# Reviewing a minibinder against glutathione peroxidase

An arginine on a loop of the target, glutathione peroxidase, sits next to a proline and offers a binder both a positive charge and a long hydrocarbon stem. The site extends from this loop across a short helix to neighbouring strands, and an 85-residue minibinder covers it mainly with its second and third helices. All structures and effects on binding described here are computed, not measured.

Target sequence: MTEPETTPPVETVAAGDVPPDHLAINPRSPHFDAEKLRRGIGIRFKGVVRNNVEEYCISEGWVRVQAGRTTDRKGNPLTLKLTGPVEAWYEDLGENPPVAKI

Starting binder: SEEEVERFIQQFPPELREEARRYFRAMVILMAAKNPRIRRRYERTMRRLIRENFPDNPELWDRFFELAMRVAKKIVREAEEAAAQ

This is the structural model for those sequences.
């Protein structure tokens, strides 16, 4: 007996060498991890690969993206939190890397 | 060198020095990525985030980031030389 748990539920089902559930590229974030980030993180959101993701959470199903160079009325950088299915993989693994997803 | 980095950190206000050390380590790790496309992406991102987080003296932070890139380049070169033995 090597598999005591069932695996359907709310948590990400990671197989193999995959990124963590939650990462951010802002060093001020508690989810920043430079060693993981330096491998390159591919993101697919709602089925579409995105290059502008600054933070993601697979289990909660969202990404945070910067909307170009625009700012809000207060001068803060404009970022958007988008809700939907998130998949992530390491970009240093070549073709068909394992994918972290729900 | 670590001594060069500490001398540079002394140019920051005392209250920012620990954060500057933390950012430096992060910048070196990211700029030591093997894939040059990943390095270029993170260079752009880090320069932007530094400007957003520390707008008061961007030239000091730019020079600090240049130092981190030099350190990272040395690390990459040394790792490549060791692998070639």
């Amino acid at each position: 007996m090597t598999e005591p748990e069932t695996t359907p539920p709310v948590e990400t089902v990671a197989a193999g060498d995959v990124p963590p559930d939650h990462l951010a590229i802002n060093p001020r974030s508690p989810h920043f991890d430079a060693e993981k980030l330096r491998r390159g993180i591919g993101i697919r959101f709602k089925g579409v690969v995105r290059n502008n993701v600054e933070e993601y959470c697979i289990s909660e199903g969202w990404v945070r993206v910067q909307a170009g160079r625009t700012t809000d009325r207060k001068g803060n950088p404009l970022t958007l939190k988008l809700t939907g299915p998130v998949e992530a993989w390491y970009e240093d693994l070549g073709e068909n890397p394992p994918v972290a997803k729900i | 060198s670590e001594e060069e980095v500490e001398r540079f950190i002394q140019q920051f206000p005392p209250e920012l020095r620990e954060e500057a050390r933390r950012y430096f380590r992060a910048m070196v790790i990211l700029m030591a990525a093997k894939n040059p496309r990943i390095r270029r992406r993170y260079e752009r991102t880090m320069r932007r985030l530094i400007r957003e987080n520390f707008p008061d003296n961007p030239e000091l932070w730019d020079r600090f980031f240049e130092l981190a890139m030099r350190v990272a380049k040395k690390i990459v070169r040394e790792a490549e030389e060791a692998a070639a033995q």

Each design makes one mutation in the parent, meaning the best binder so far.

## The target's Pro27–Arg28 loop

N53E changes binder Asn53, on helix 3, which rests against target Arg28. The design ranks better and becomes the parent. Glu53 forms a salt bridge with that arginine, and pairing the charges is the likely benefit. Other contacts shift too: binder Arg22 and Ala26 reach target Pro27, binder Phe54 leaves target Arg28, and binder Arg41 trades a salt bridge with target Glu91 for a hydrogen bond to the backbone of target Asn51.

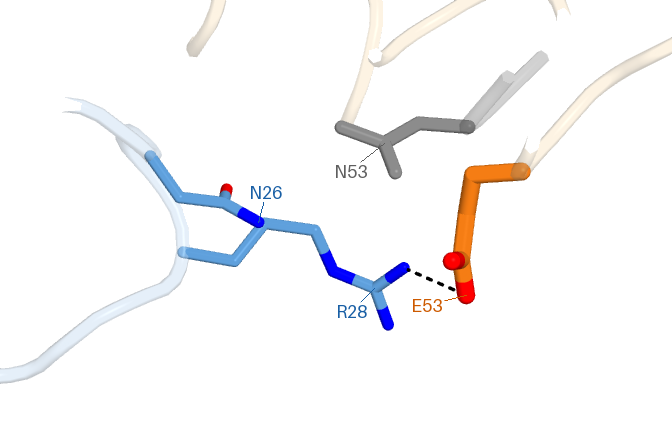
N53E beside target Asn26 and Arg28, with the old side chain gray, the new one orange and target residues blue. In every panel, a dashed line is a polar contact in that particular model; some don't hold up in repeat predictions, and the text doesn't count them.

A26M lengthens binder Ala26, on helix 2, whose methyl touches target Pro27 and Phe32. The design ranks far worse than the parent. Methionine reaches the same residues, but binder Arg22 loses target Pro27 and binder Tyr23 loses target Arg28. The space seems closely fitted to alanine, so extra bulk may push the helix off the loop.

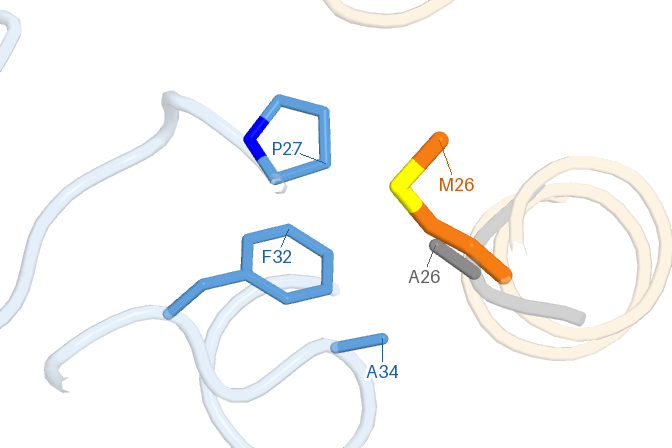
A26M with target Pro27, Phe32 and Ala34.

A26S adds a hydroxyl to the same alanine beside target Pro27 and Phe32. The modelled interface deteriorates sharply. Serine keeps the contact with target Phe32, while both it and binder Arg22 lose target Pro27. Small size alone appears insufficient, probably because a hydroxyl is costly to bury against nonpolar rings.

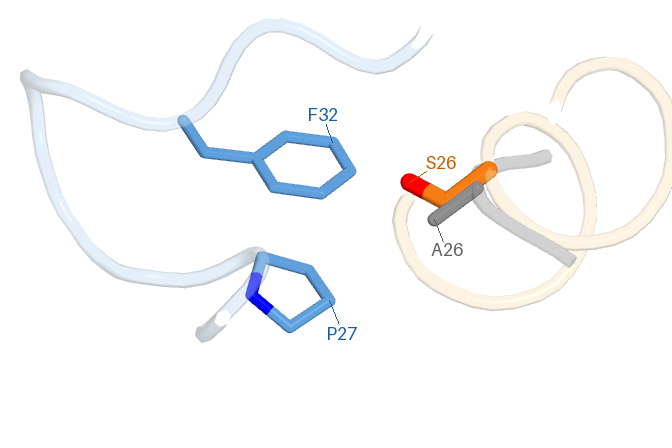
A26S with target Pro27 and Phe32.

## The target's short helix and its flanking loops

L30D puts an acid in place of binder Leu30, which lies against target Phe32, Ala34, Leu37 and Arg38. This design is far inferior by the score. It yields no reliable bound arrangement, so its contacts cannot be read. Presumably a short, charged side chain cannot replace leucine on this largely nonpolar patch, even with an arginine nearby.

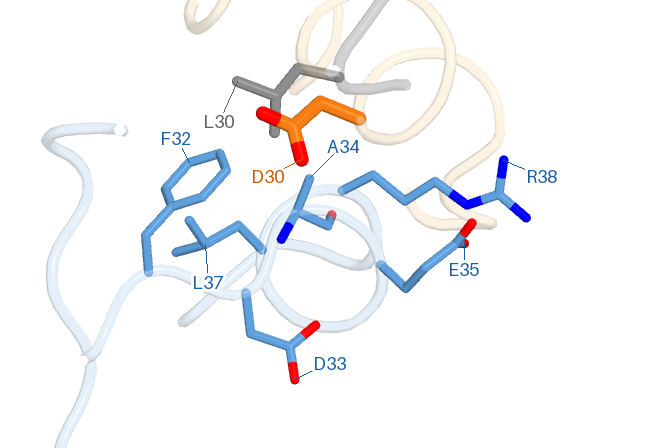
L30D laid onto the parent's pose, among target Phe32, Ala34, Leu37 and Arg38.

I38L moves the branch point of binder Ile38, a helix 3 residue touching target Gly40. It outperforms the parent in silico and is carried forward with N53E. Leucine still meets the glycine. Elsewhere, binder Glu53 gains a hydrogen bond to target Asn26, binder Phe54 returns to target Arg28, and binder Leu30 leaves target Phe32. Leucine's shape or its greater preference for helices may seat helix 3 better, though the local contact does not explain the gain.

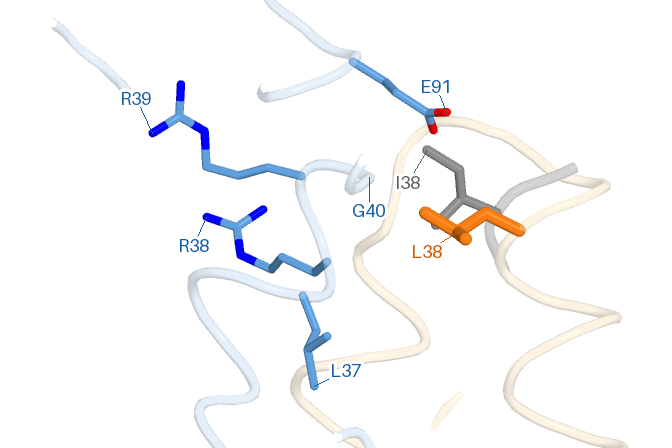
I38L with target Leu37, Arg38, Arg39, Gly40 and Glu91.

Y23W enlarges the ring of binder Tyr23, which leans on target Pro27 and Arg28. The design ranks about level with the parent, which stays. Tryptophan holds both contacts. Binder Tyr42 gains target Ile25 and binder Glu53 gains a backbone hydrogen bond with target Arg28, but binder Arg22 comes away from the loop. These changes may cancel.

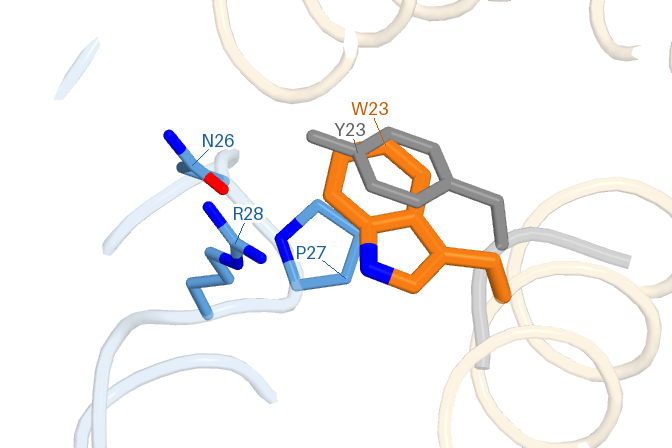
Y23W with target Asn26, Pro27 and Arg28.

A32P replaces binder Ala32, at the end of helix 2 and against target Arg38. The mutation is predicted to impair binding severely. Proline only grazes the arginine, and although some contacts appear elsewhere, binder Glu53 loses its bond to target Asn26, binder Phe54 leaves target Arg28, and binder Arg48 no longer lies against target Gln66. Lacking a backbone amide hydrogen, proline may distort the last turn and shift the binder.

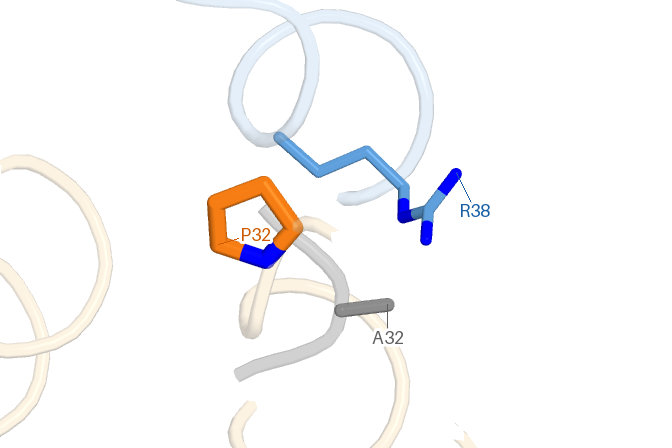
A32P with target Arg38.

A26K brings a long, charged side chain to binder Ala26, which touches target Pro27 and Phe32. The design underperforms in silico by a wide margin. Lysine hydrogen-bonds to the proline's backbone and still meets the phenylalanine, but binder Arg22 loses target Pro27 and Arg28. Together with methionine and serine, this suggests that the position needs to be both small and nonpolar.

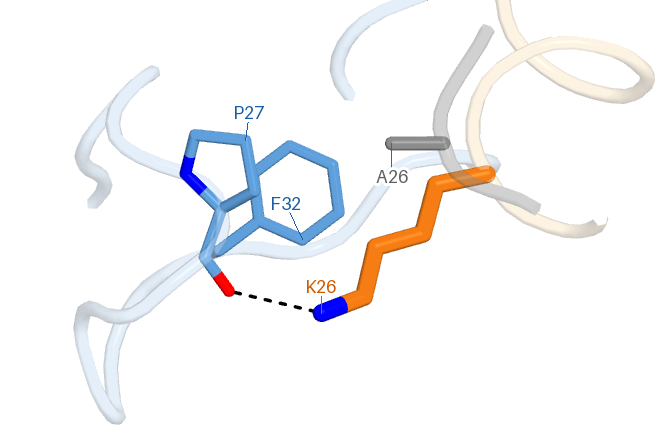
A26K with target Pro27 and Phe32.

I29V trims a carbon from binder Ile29, which contacts target Ala34 and Glu35. Predicted binding is essentially unchanged, and the parent keeps isoleucine. Valine makes the same contacts with no others gained or lost, so the extra carbon seems to contribute little.

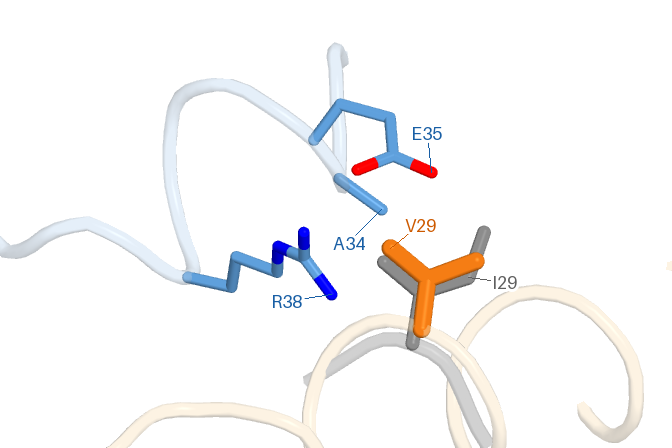
I29V with target Ala34, Glu35 and Arg38.

## From target Arg28 across to the strands

E19W exchanges binder Glu19, a salt-bridge partner of target Arg28, for a large aromatic residue. The design ranks worse. Tryptophan lies against the arginine, but the salt bridge is gone, binder Arg22 and Tyr23 both lose that arginine, and binder Arg22 also loses target Pro27. The cost may come from the ring crowding its neighbours, and this design does not separate that from the loss of charge.

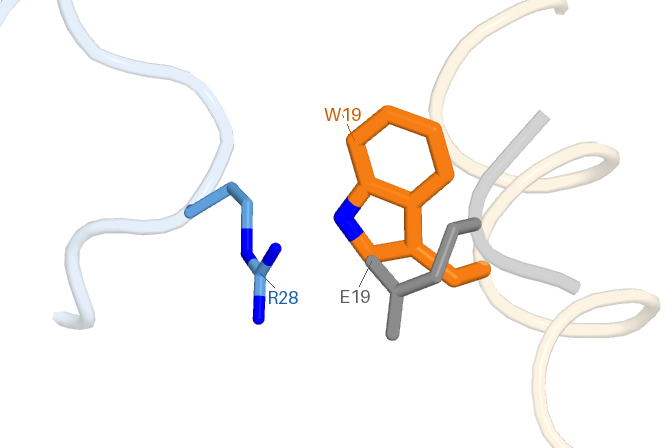
E19W with target Arg28.

R41W alters binder Arg41, on helix 3, which only brushes target Asn51. By the score the design is on a par with the parent, and it is not adopted. Tryptophan spreads over target Ile25, Asn52, Val53, Glu54 and Gln66, hydrogen-bonding to the last. Meanwhile binder Met46 loses target Pro27, and binder Arg48 no longer rests on target Gln66. Those losses may offset the wider footprint, so more contact need not mean a better design.

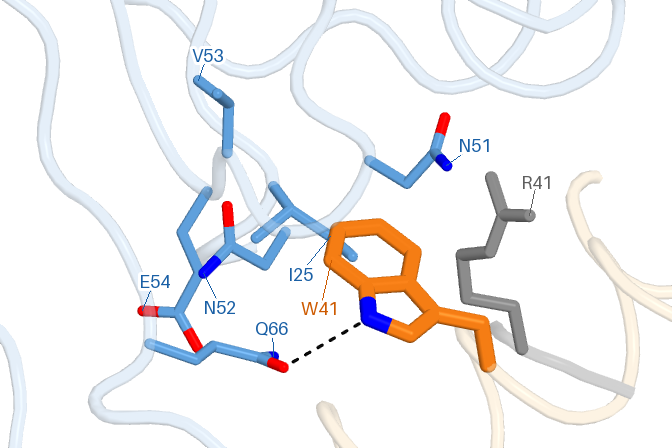
R41W with target Ile25, Asn51, Asn52, Val53, Glu54 and Gln66.

Y42F removes the hydroxyl of binder Tyr42, which touches target Leu37 and hydrogen-bonds to its backbone. The modelled interface holds steady, and tyrosine stays. Phenylalanine contacts target Ile25, Leu37 and Arg38, while binder Leu30 loses target Leu37. The hydrogen bond appears dispensable, perhaps because broader ring contact compensates.

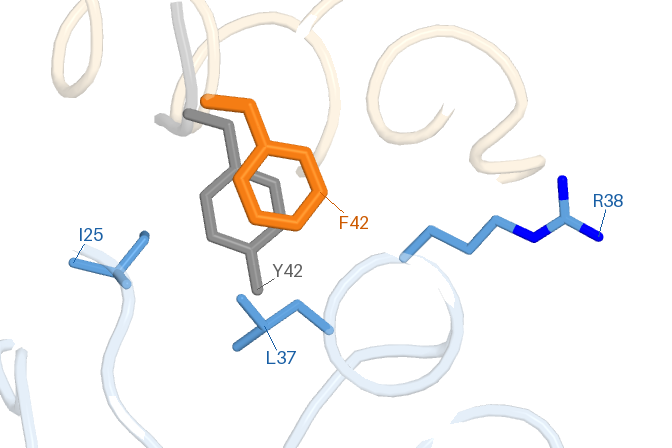
Y42F with target Ile25, Leu37 and Arg38.

## The target loop from Ile25 to Arg28

L49Q makes binder Leu49, which sits against target Asn26, polar. The design performs much like the parent in silico and does not replace it. Glutamine retains the contact and adds a hydrogen bond to the backbone of target Ile25. That bond may only repay the cost of taking the amide out of water.

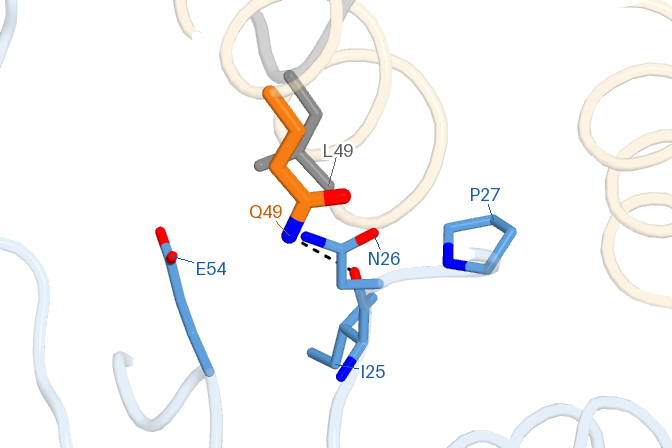
L49Q with target Ile25, Asn26, Pro27 and Glu54.

E19Q neutralizes binder Glu19, paired with target Arg28, while keeping its size. The ranking hardly moves, and the parent keeps glutamate. Glutamine scarcely reaches the arginine, and binder Arg22, Tyr23 and Phe54 lose it too, so the contacts do not explain the tie. Since this salt bridge seems expendable, bulk is the likelier problem with E19W.

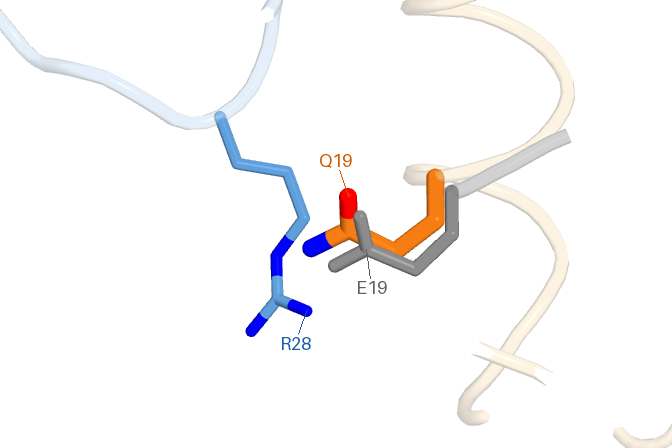
E19Q with target Arg28.

Y23M swaps the ring of binder Tyr23, against target Pro27 and Arg28, for a flexible chain. The result is inferior by the score. Methionine retains only the proline, which binder Arg22 and Ala26 both lose, although some contacts form elsewhere. Given that tryptophan is tolerated, a broad aromatic face probably helps hold helix 2 against this loop.

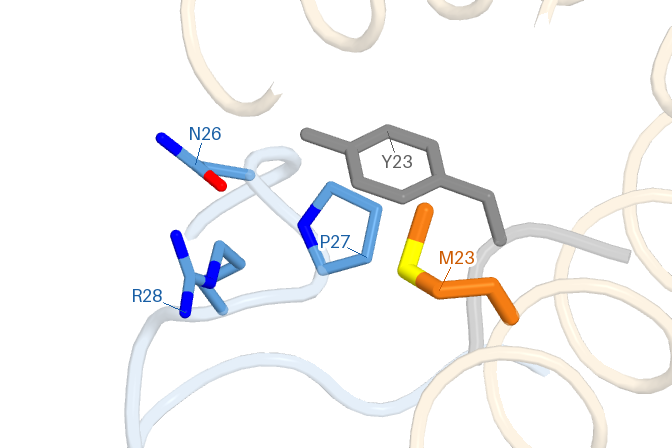
Y23M with target Asn26, Pro27 and Arg28.

## The surface around target Arg38

A33I enlarges binder Ala33, which touches target Arg38 from the loop after helix 2. The design ranks far worse. Isoleucine keeps that contact and binder Leu30 gains target Phe32, so the contacts offer no explanation. A bulky, branched side chain may be incompatible with the turn that the binder's backbone makes here.

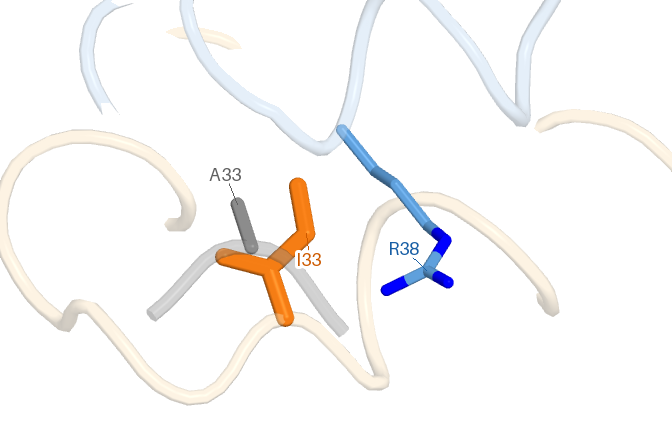
A33I with target Arg38.

L30Y places an aromatic ring at binder Leu30, which in this parent meets target Ala34, Leu37 and Arg38. The mutation is predicted to impair binding. Tyrosine hydrogen-bonds to the backbone of target Ile25 and touches target Phe32, Ala34 and Leu37, but it gives up target Arg38, and binder Met46 loses target Pro27. Taken with L30D, this suggests a preference for a nonpolar side chain of about leucine's size.

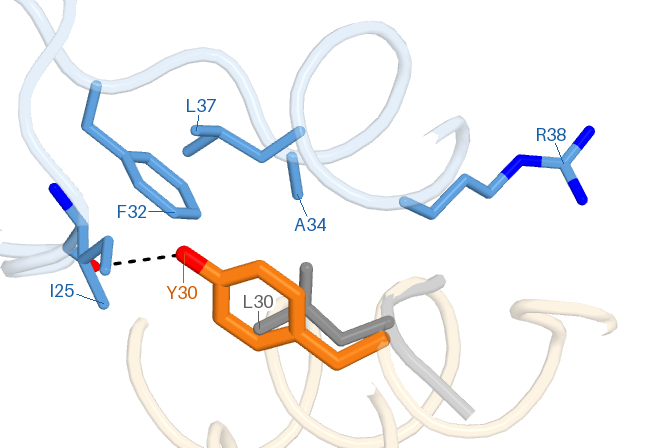
L30Y with target Ile25, Phe32, Ala34, Leu37 and Arg38.

## The interface as a whole

The best design carries N53E and I38L. It ranks far better than the starting binder, and its interface is predicted with confidence.

Final binder: SEEEVERFIQQFPPELREEARRYFRAMVILMAAKNPRLRRRYERTMRRLIREEFPDNPELWDRFFELAMRVAKKIVREAEEAAAQ

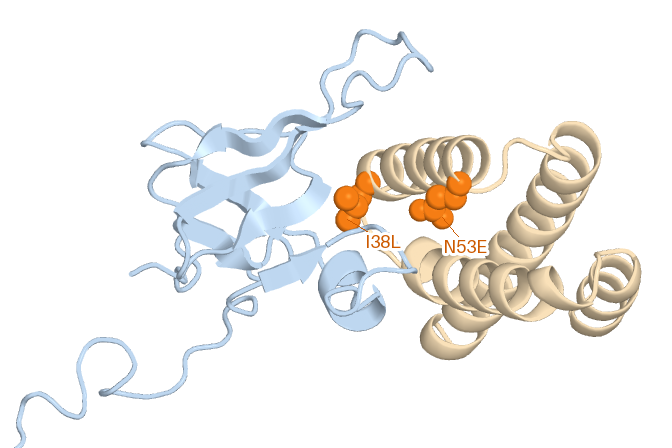
The final complex, with the target pale blue, the binder pale orange and the side chains that differ from the start as orange spheres.

At the target's Pro27–Arg28 loop, the predictions favor a binder with glutamate at 53 to pair with the arginine, an aromatic ring at 23, and alanine at 26. Along the target's short helix and the glycine beyond it, they favor leucine at binder positions 30 and 38, with alanines at 32 and 33 beside target Arg38. There is more freedom elsewhere in the binder, where Gln19, Val29, Trp41, Phe42 and Gln49 are each tolerated singly without a clear gain.

The binder changes to avoid, by these predictions, are added bulk or polarity at 26, an acid or a large ring at 30, proline at 32, a bulky branched residue at 33, tryptophan at 19 and loss of the ring at 23. At the closely fitted positions 26 and 30, they favor a nonpolar side chain of matching size over a larger one that adds a hydrogen bond.